The starting design was a nanobody (VHH) directed at a TIGR01244 family phosphatase from Parvularcula, possibly a single domain of that protein.

Target sequence: MDRPLNGRITVAGQISPDQLPAIKASGHNVLVDSRPDQEVGDDLQSERMRIAAEAAGLTFHYIPMTPGQMPEPSAVADFLAALQGGKVFAYCGGGPRAIVLASFAAAQEGKPIEEILDDARSAGIDLSPARQQLIERGASEG

Starting nanobody: DVQLQASGGGSVQAGGSLRLSCVASQNISGFYDMGWYRQVPGSQRERVALIGDFFIVYAGSVEGRFTISRDNAKNSIYLQMNNLKPEDSAVYYCRARSKRDYWGQGTQVTVSS

Computed backbone of the complex, before any changes:
């Protein structure tokens, strides 16, 4: 099930290629695939998702996230670049990784920590365990 | 190999509370995440709660009623289950995830109306 994280980002667990026209029609410009290819079968590989996304008129970014790890600075930078293309639909397997990645991107933009945590909670994830890491990566405390 | 020992199940009236514990045979700080899953006969296991270094997730049906926590010093995770409902009755399994999955034996929770 997809969920808005904020006005620029929707997050979801695994999606299928046939959902991409509807994702485009709902106002998204960019698809971010954060699920490593090693986790999926042939029909859901990033190459297949890229082809389907581009056919639907979405710009595609593959930003794989290893489960349980804090996003690498390069992954955060890639996500911020994806946001320059417009409204982002970001997915992973179960949803937590896409939210974690997007939240660290918001932290790097200097967004308030309480806003980041509230947005994530509204999208179904409690990021309070990452509070200090988000602040260290740039989230403001005021 | 990693062993997970789940405990704390039992029988309780609707509205009651139970606390599940899962103890790992090794240091849990090396796992990607740990969590609780549940299964009723004839159904697939479903995720109840998940805890990692950076996040906590709950199934919608338990949010606000269940709390997952982790104690690295005791190599343990816990599931505090409040305001239990008959539909929470299931076998509850602890899972630890790294490059491979490890599962506990399960502990039965039975909630009567």

Residues are numbered sequentially along each chain, not by an antibody scheme. Every structure and binding outcome described here is a computed prediction, and none was measured in an assay.

The nanobody sat on a patch made mostly of target loops, approaching chiefly through CDR2. Its F54 lay against the target's Q69, M70, A130 and Q133, while F55 and V57 both met P96 and I125. Between them, I56 touched the target's D126 and P129 and made a backbone-to-backbone hydrogen bond with D126. From CDR1, Y32 reached the target's P67 and G68. Each step made one replacement in the incumbent, the best design up to that point.

## Step 1: F54L

F54L put a smaller aliphatic side chain in place of the CDR2 ring that lay against the target's Q69, M70, A130 and Q133. Engagement with the target was predicted to be enhanced, and the variant became the incumbent. L54 kept M70 and A130 but let go of the polar Q69 and Q133, while the binder's Y32 gained the target's T66. Leucine may have fitted the nonpolar part of this site more comfortably.

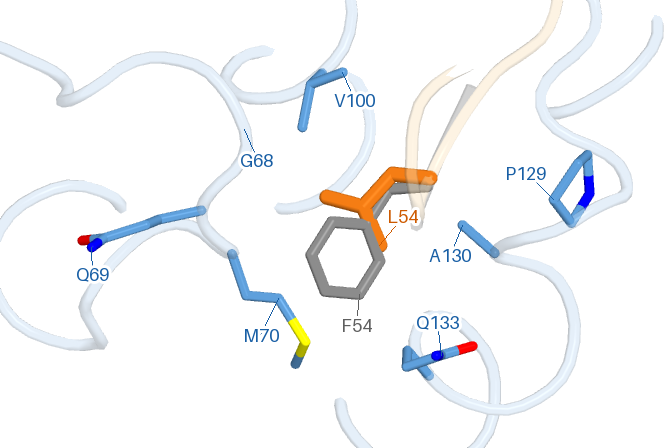
F54L beside the target's Q69, M70, A130 and Q133, with the old side chain in gray, the new one in orange and target residues in blue. Each close-up shows one of several predicted models, with close polar atoms joined by dashes; the discussion ignores those that don't recur across predictions.

## Step 2: F55L

F55L made the same exchange one position along, where the ring rested on the target's P96 and I125. The modelled complex seemed far more loosely bound, so F55 stayed. L55 reached only I125, and the binder's I56 lost the target's P129. Aromatic faces stack well on proline, and leucine probably lacked the breadth to cover P96.

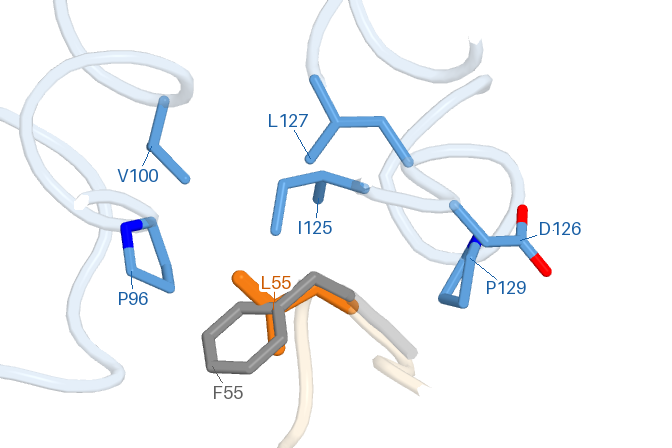
F55L near the target's P96, I125 and P129.

## Step 3: V57G

V57G removed the CDR2 side chain that, in the incumbent, touched the target's I125. Our model estimated that this diminished binding, and valine was retained. G57 only grazed G124 and I125. The likely cost was the loss of a small hydrophobic contact, perhaps along with a more flexible backbone.

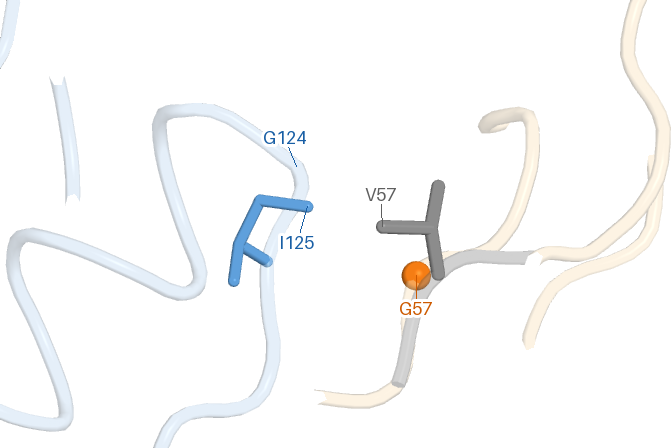
V57G next to the target's G124 and I125.

## Step 4: L54V

L54V shortened the side chain resting on the target's M70 and A130. All told, the variant was predicted to bind much more weakly and was dropped. It could not be placed on the target with confidence, so no new contacts could be read. Valine may have been too short to fill the site.

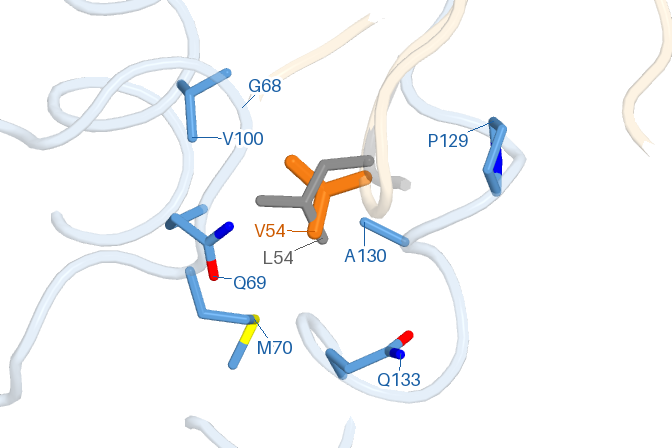
L54V with the surrounding target residues, including M70, V100 and A130.

## Step 5: L54I

L54I kept the size of the residue on the target's M70 and A130 but moved its branch next to the backbone. The prediction was for impaired engagement, and leucine stayed. I54 held both partners and added V100, so lost contacts did not explain the result. Its shape may have suited this incumbent less well.

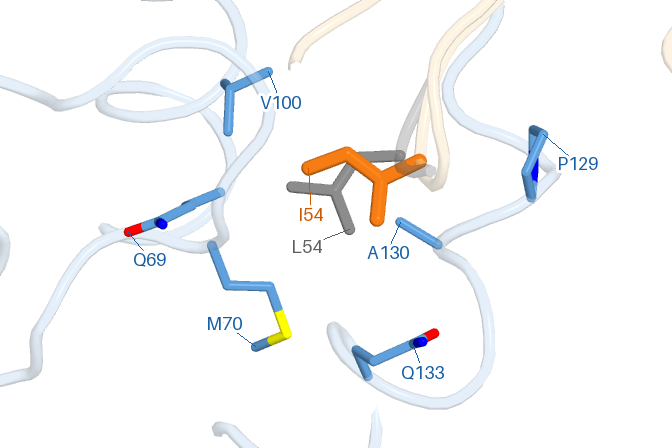
L54I among the target's M70, V100 and A130.

## Step 6: F55H

F55H offered a smaller, more polar ring in place of the one on the target's P96 and I125. The computed complex seemed more loosely bound, and the incumbent stood. H55 touched I125 but not P96, and the binder's V57 came away from I125. As with leucine, the decline coincided with losing the proline, which suggested that this site called for a larger ring.

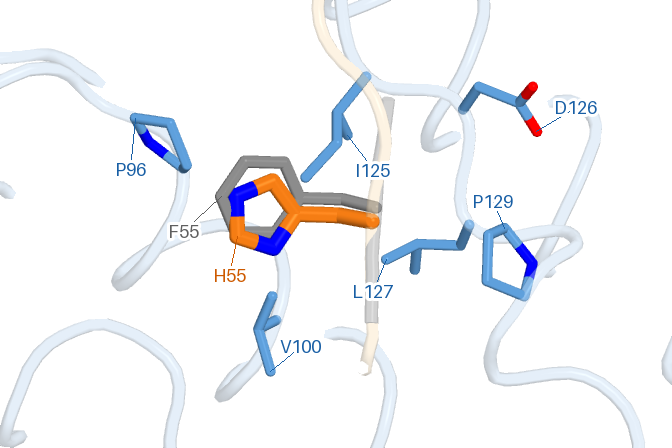
F55H near the target's P96 and I125.

## Step 7: I56L

I56L altered the CDR2 residue that touched the target's P129 and hydrogen-bonded to the backbone of D126. Our model estimated that binding was essentially unchanged, and isoleucine was kept. L56 preserved the hydrogen bond, with its side chain now against D126 instead of P129. A main-chain bond needs no particular side chain, which probably explained the tolerance.

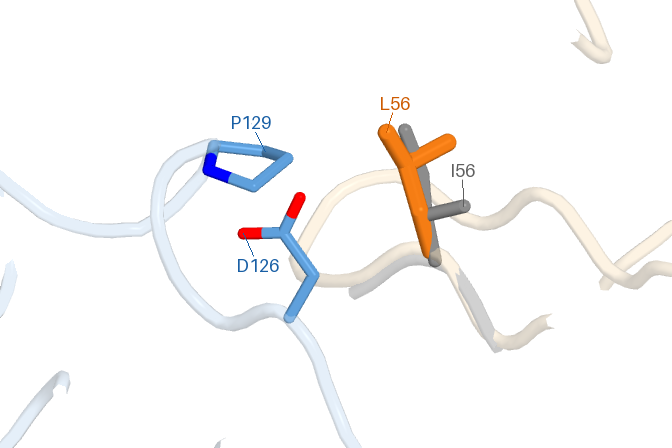
I56L alongside the target's D126 and P129.

## Step 8: R97Q

R97Q neutralized a CDR3 arginine that leaned on the target's P67 and lay near a like charge, the target's own R97. Overall, the variant was predicted to bind more weakly and was set aside. Q97 made no stable contact with the target, and the binder's Y32 lost T66. Any relief from charge repulsion was apparently outweighed by giving up the long side chain's hold on this loop.

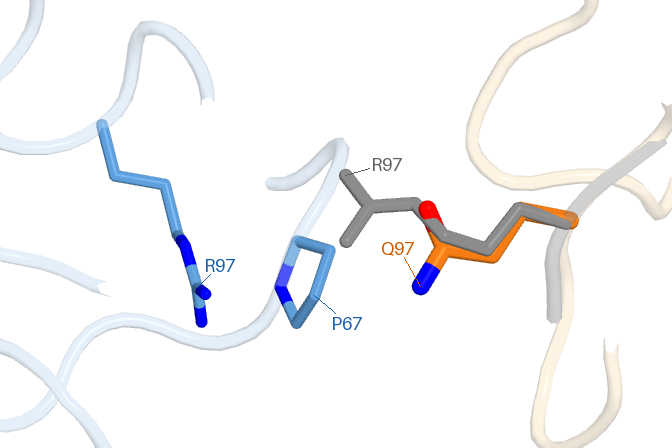
The binder's R97Q near the target's P67 and R97.

## Step 9: F55Y

F55Y added a hydroxyl to the ring lying on the target's P96 and I125. Engagement was predicted to be enhanced, and this variant, carrying F54L/F55Y, became the incumbent. Y55 kept both partners and extended to G68, while the binder's L54 picked up the target's Q69. Tyrosine probably preserved the broad face that leucine and histidine lacked while adding reach toward the neighbouring loop. The contacts showed no hydrogen bond from the hydroxyl.

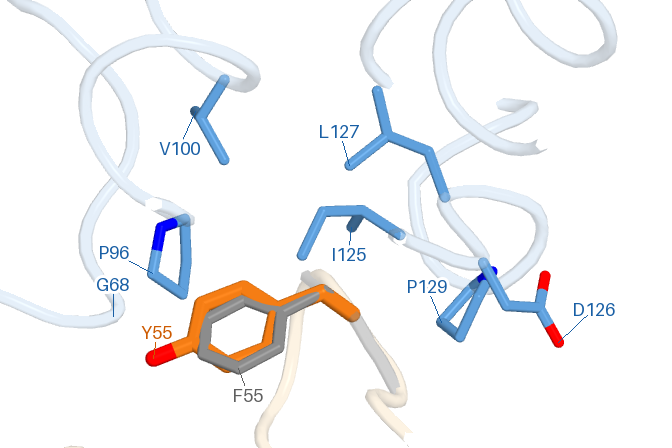
F55Y among the target's G68, P96 and I125.

## Step 10: L54F

L54F restored the original ring where leucine now touched the target's Q69, M70 and A130. The modelled complex seemed more loosely bound, so L54 remained. F54 kept those partners and added G68 and Q133, yet the wider footprint did not help. Leucine had now been favored over phenylalanine beside both F55 and Y55, suggesting that fit counted for more than bulk here.

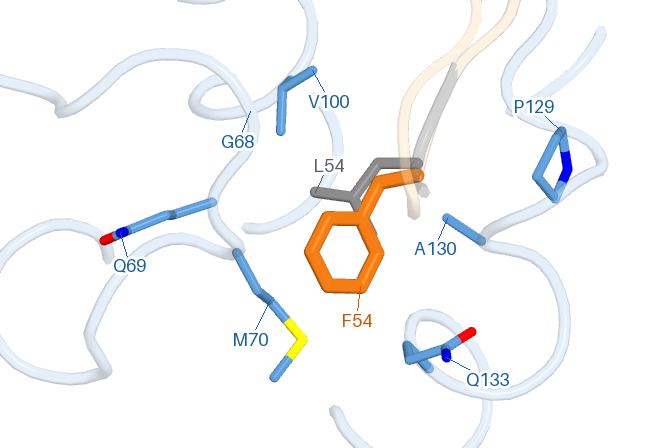
L54F beside the target's G68, Q69, M70, A130 and Q133.

## Step 11: Y32R

Y32R put a flexible, positive side chain in place of the CDR1 ring on the target's T66 and P67. Our model estimated that this sharply diminished binding, and tyrosine was retained. R32 still touched both residues, but the binder's L54 lost Q69 and its R97 lost P67. The ring may have steadied the nanobody against this whole loop in a way that arginine could not.

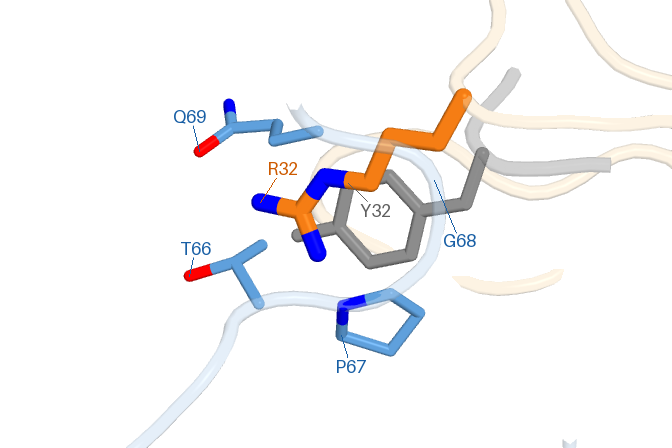
Y32R along the target loop of T66, P67, G68 and Q69.

## Step 12: V57D

V57D introduced a negative charge where valine met the target's I125. On balance, the variant was predicted to bind far more weakly and was discarded. D57 stayed against I125, while the binder's Y55 lost the target's G68. Pressing a carboxylate onto a hydrophobic side chain strips it of water with little in return, which may be why aspartate cost even more than glycine had.

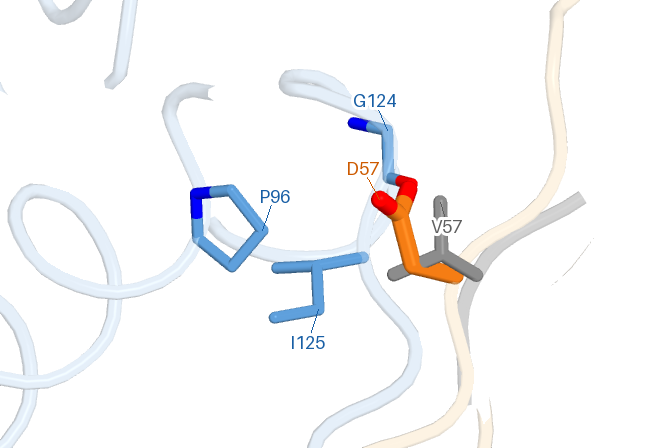
V57D near the target's P96, G124 and I125.

## Step 13: L54I

L54I was tried again, now beside Y55, replacing the leucine on the target's Q69, M70 and A130. Engagement was predicted to be roughly preserved, which left the incumbent in place. I54 kept those contacts and added G68 and V100. Since the same replacement had been unfavorable beside F55, the effect of branching at this position appeared to depend on its neighbour.

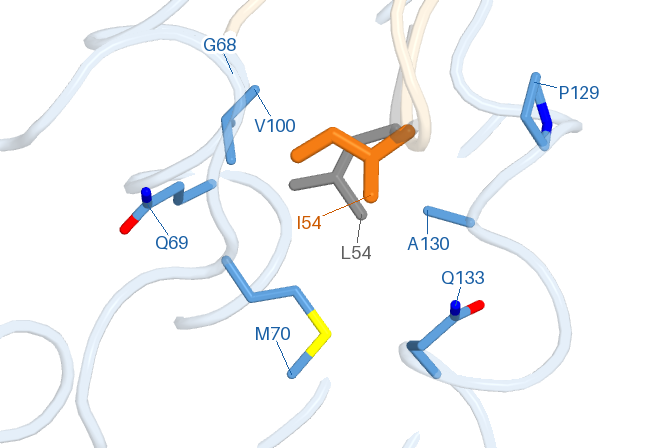
L54I among the target's G68, Q69, M70, V100 and A130.

## Step 14: Y32E

Y32E placed an acid where the tyrosine rested on the target's T66 and P67. The computed complex seemed much more loosely bound, and Y32 stayed. E32 touched P67 and G68 and formed a salt bridge with the target's R97. However, the binder's L54, Y55 and R97 lost Q69, G68 and P67, respectively. With both charges faring badly, the missing ring was the likelier cause, and the salt bridge did not make up for it.

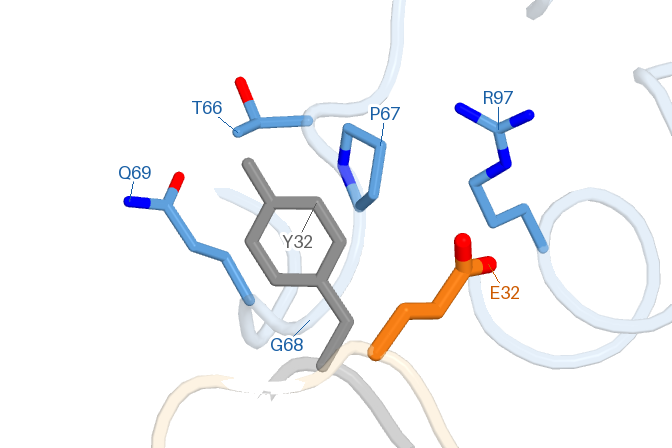
Y32E near the target's T66, P67, G68 and R97.

## Step 15: I56R

I56R brought a long, positive side chain to the residue that touched the target's P129 and bonded to the backbone of D126. Our model estimated no real change in binding, and isoleucine was kept. R56 retained the backbone bond and traded P129 for a salt bridge with D126, while the binder's Y55 gained the target's V100. The ion pair may have merely offset the lost packing, leaving the backbone bond as the common feature of all the variants here.

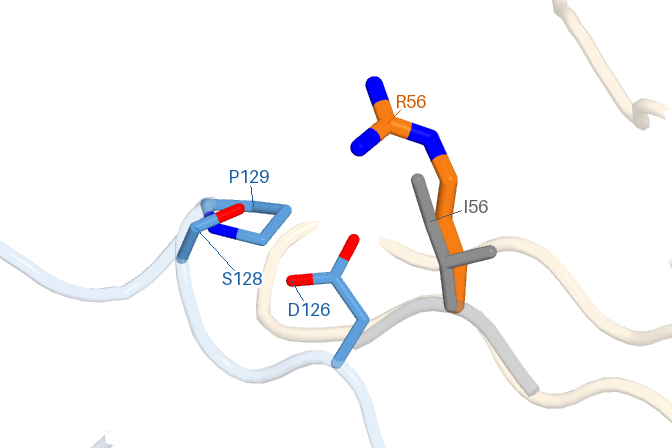
I56R alongside the target's D126, S128 and P129.

## Step 16: D53F

D53F put a large ring in place of a CDR2 aspartate that only brushed the target's P129. All told, the variant was predicted to bind more weakly and was not carried forward. F53 reached M70 and Q133, but the binder's L54 lost Q69 and Y55 lost G68. The added bulk may have nudged its neighbours off that target loop.

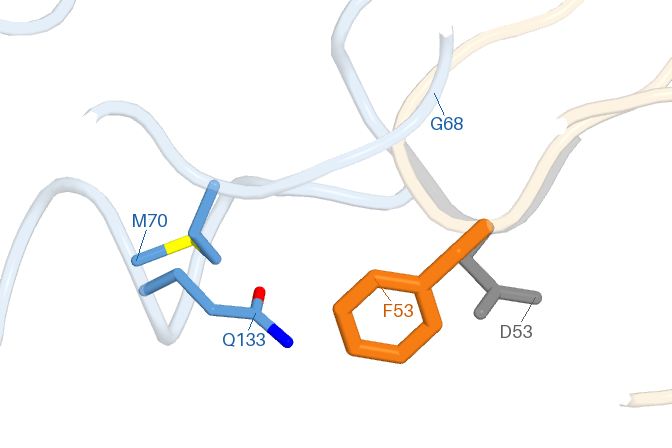
D53F near the target's G68, M70 and Q133.

## Step 17: R97Y

R97Y substituted an aromatic ring for the CDR3 arginine on the target's P67. Engagement was predicted to be impaired, and arginine remained. Y97 still touched P67, so the contacts did not account for the decline. Together with the glutamine result, this hinted that arginine's length or charge mattered beyond simply reaching the proline.

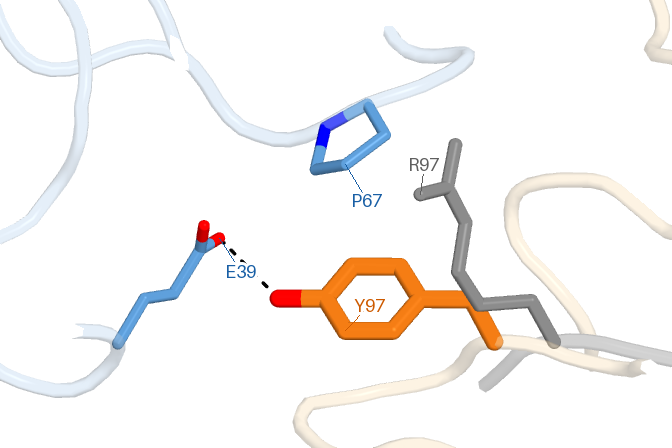
The binder's R97Y near the target's E39 and P67.

## The resulting design

The best design overall carried F54L/F55Y. It was predicted to bind far better than the start, although confidence in its modelled interface was only moderate.

Final nanobody: DVQLQASGGGSVQAGGSLRLSCVASQNISGFYDMGWYRQVPGSQRERVALIGDLYIVYAGSVEGRFTISRDNAKNSIYLQMNNLKPEDSAVYYCRARSKRDYWGQGTQVTVSS

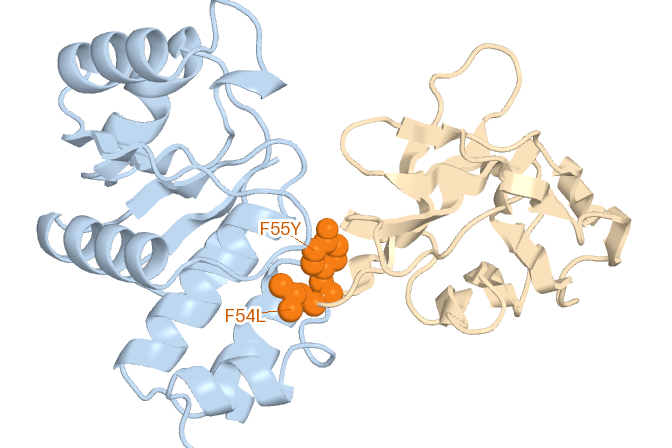
The whole final complex, with the target in pale blue, the binder in pale orange and the replaced side chains L54 and Y55 as orange spheres.

## What this target wants from a binder

The predictions favored a mostly hydrophobic CDR2 spanning the target's G68 to M70 stretch, the helical P96 and the loop from I125 to A130. Binder position 54 did best with a medium-sized aliphatic side chain on M70 and A130. Leucine was the most dependable, isoleucine matched it only beside Y55, phenylalanine did less well and valine did much worse. Position 55 needed a large aromatic ring across P96 and I125, preferably tyrosine, which also reached G68. Position 56 supplied a backbone hydrogen bond to D126 and accepted isoleucine, leucine or arginine. Position 57 favored valine against I125 over glycine and especially over aspartate.

Outside CDR2, the predictions favored keeping the binder's Y32 on the target's T66 and P67, and the binder's R97 on P67. They argued against either charge at position 32, against leucine or histidine at 55, against a bulky ring at 53, and against glutamine or tyrosine at 97. Extra contacts and new salt bridges were no guarantee of better predicted binding, particularly when neighbouring residues lost their hold on the target's T66 to Q69 loop.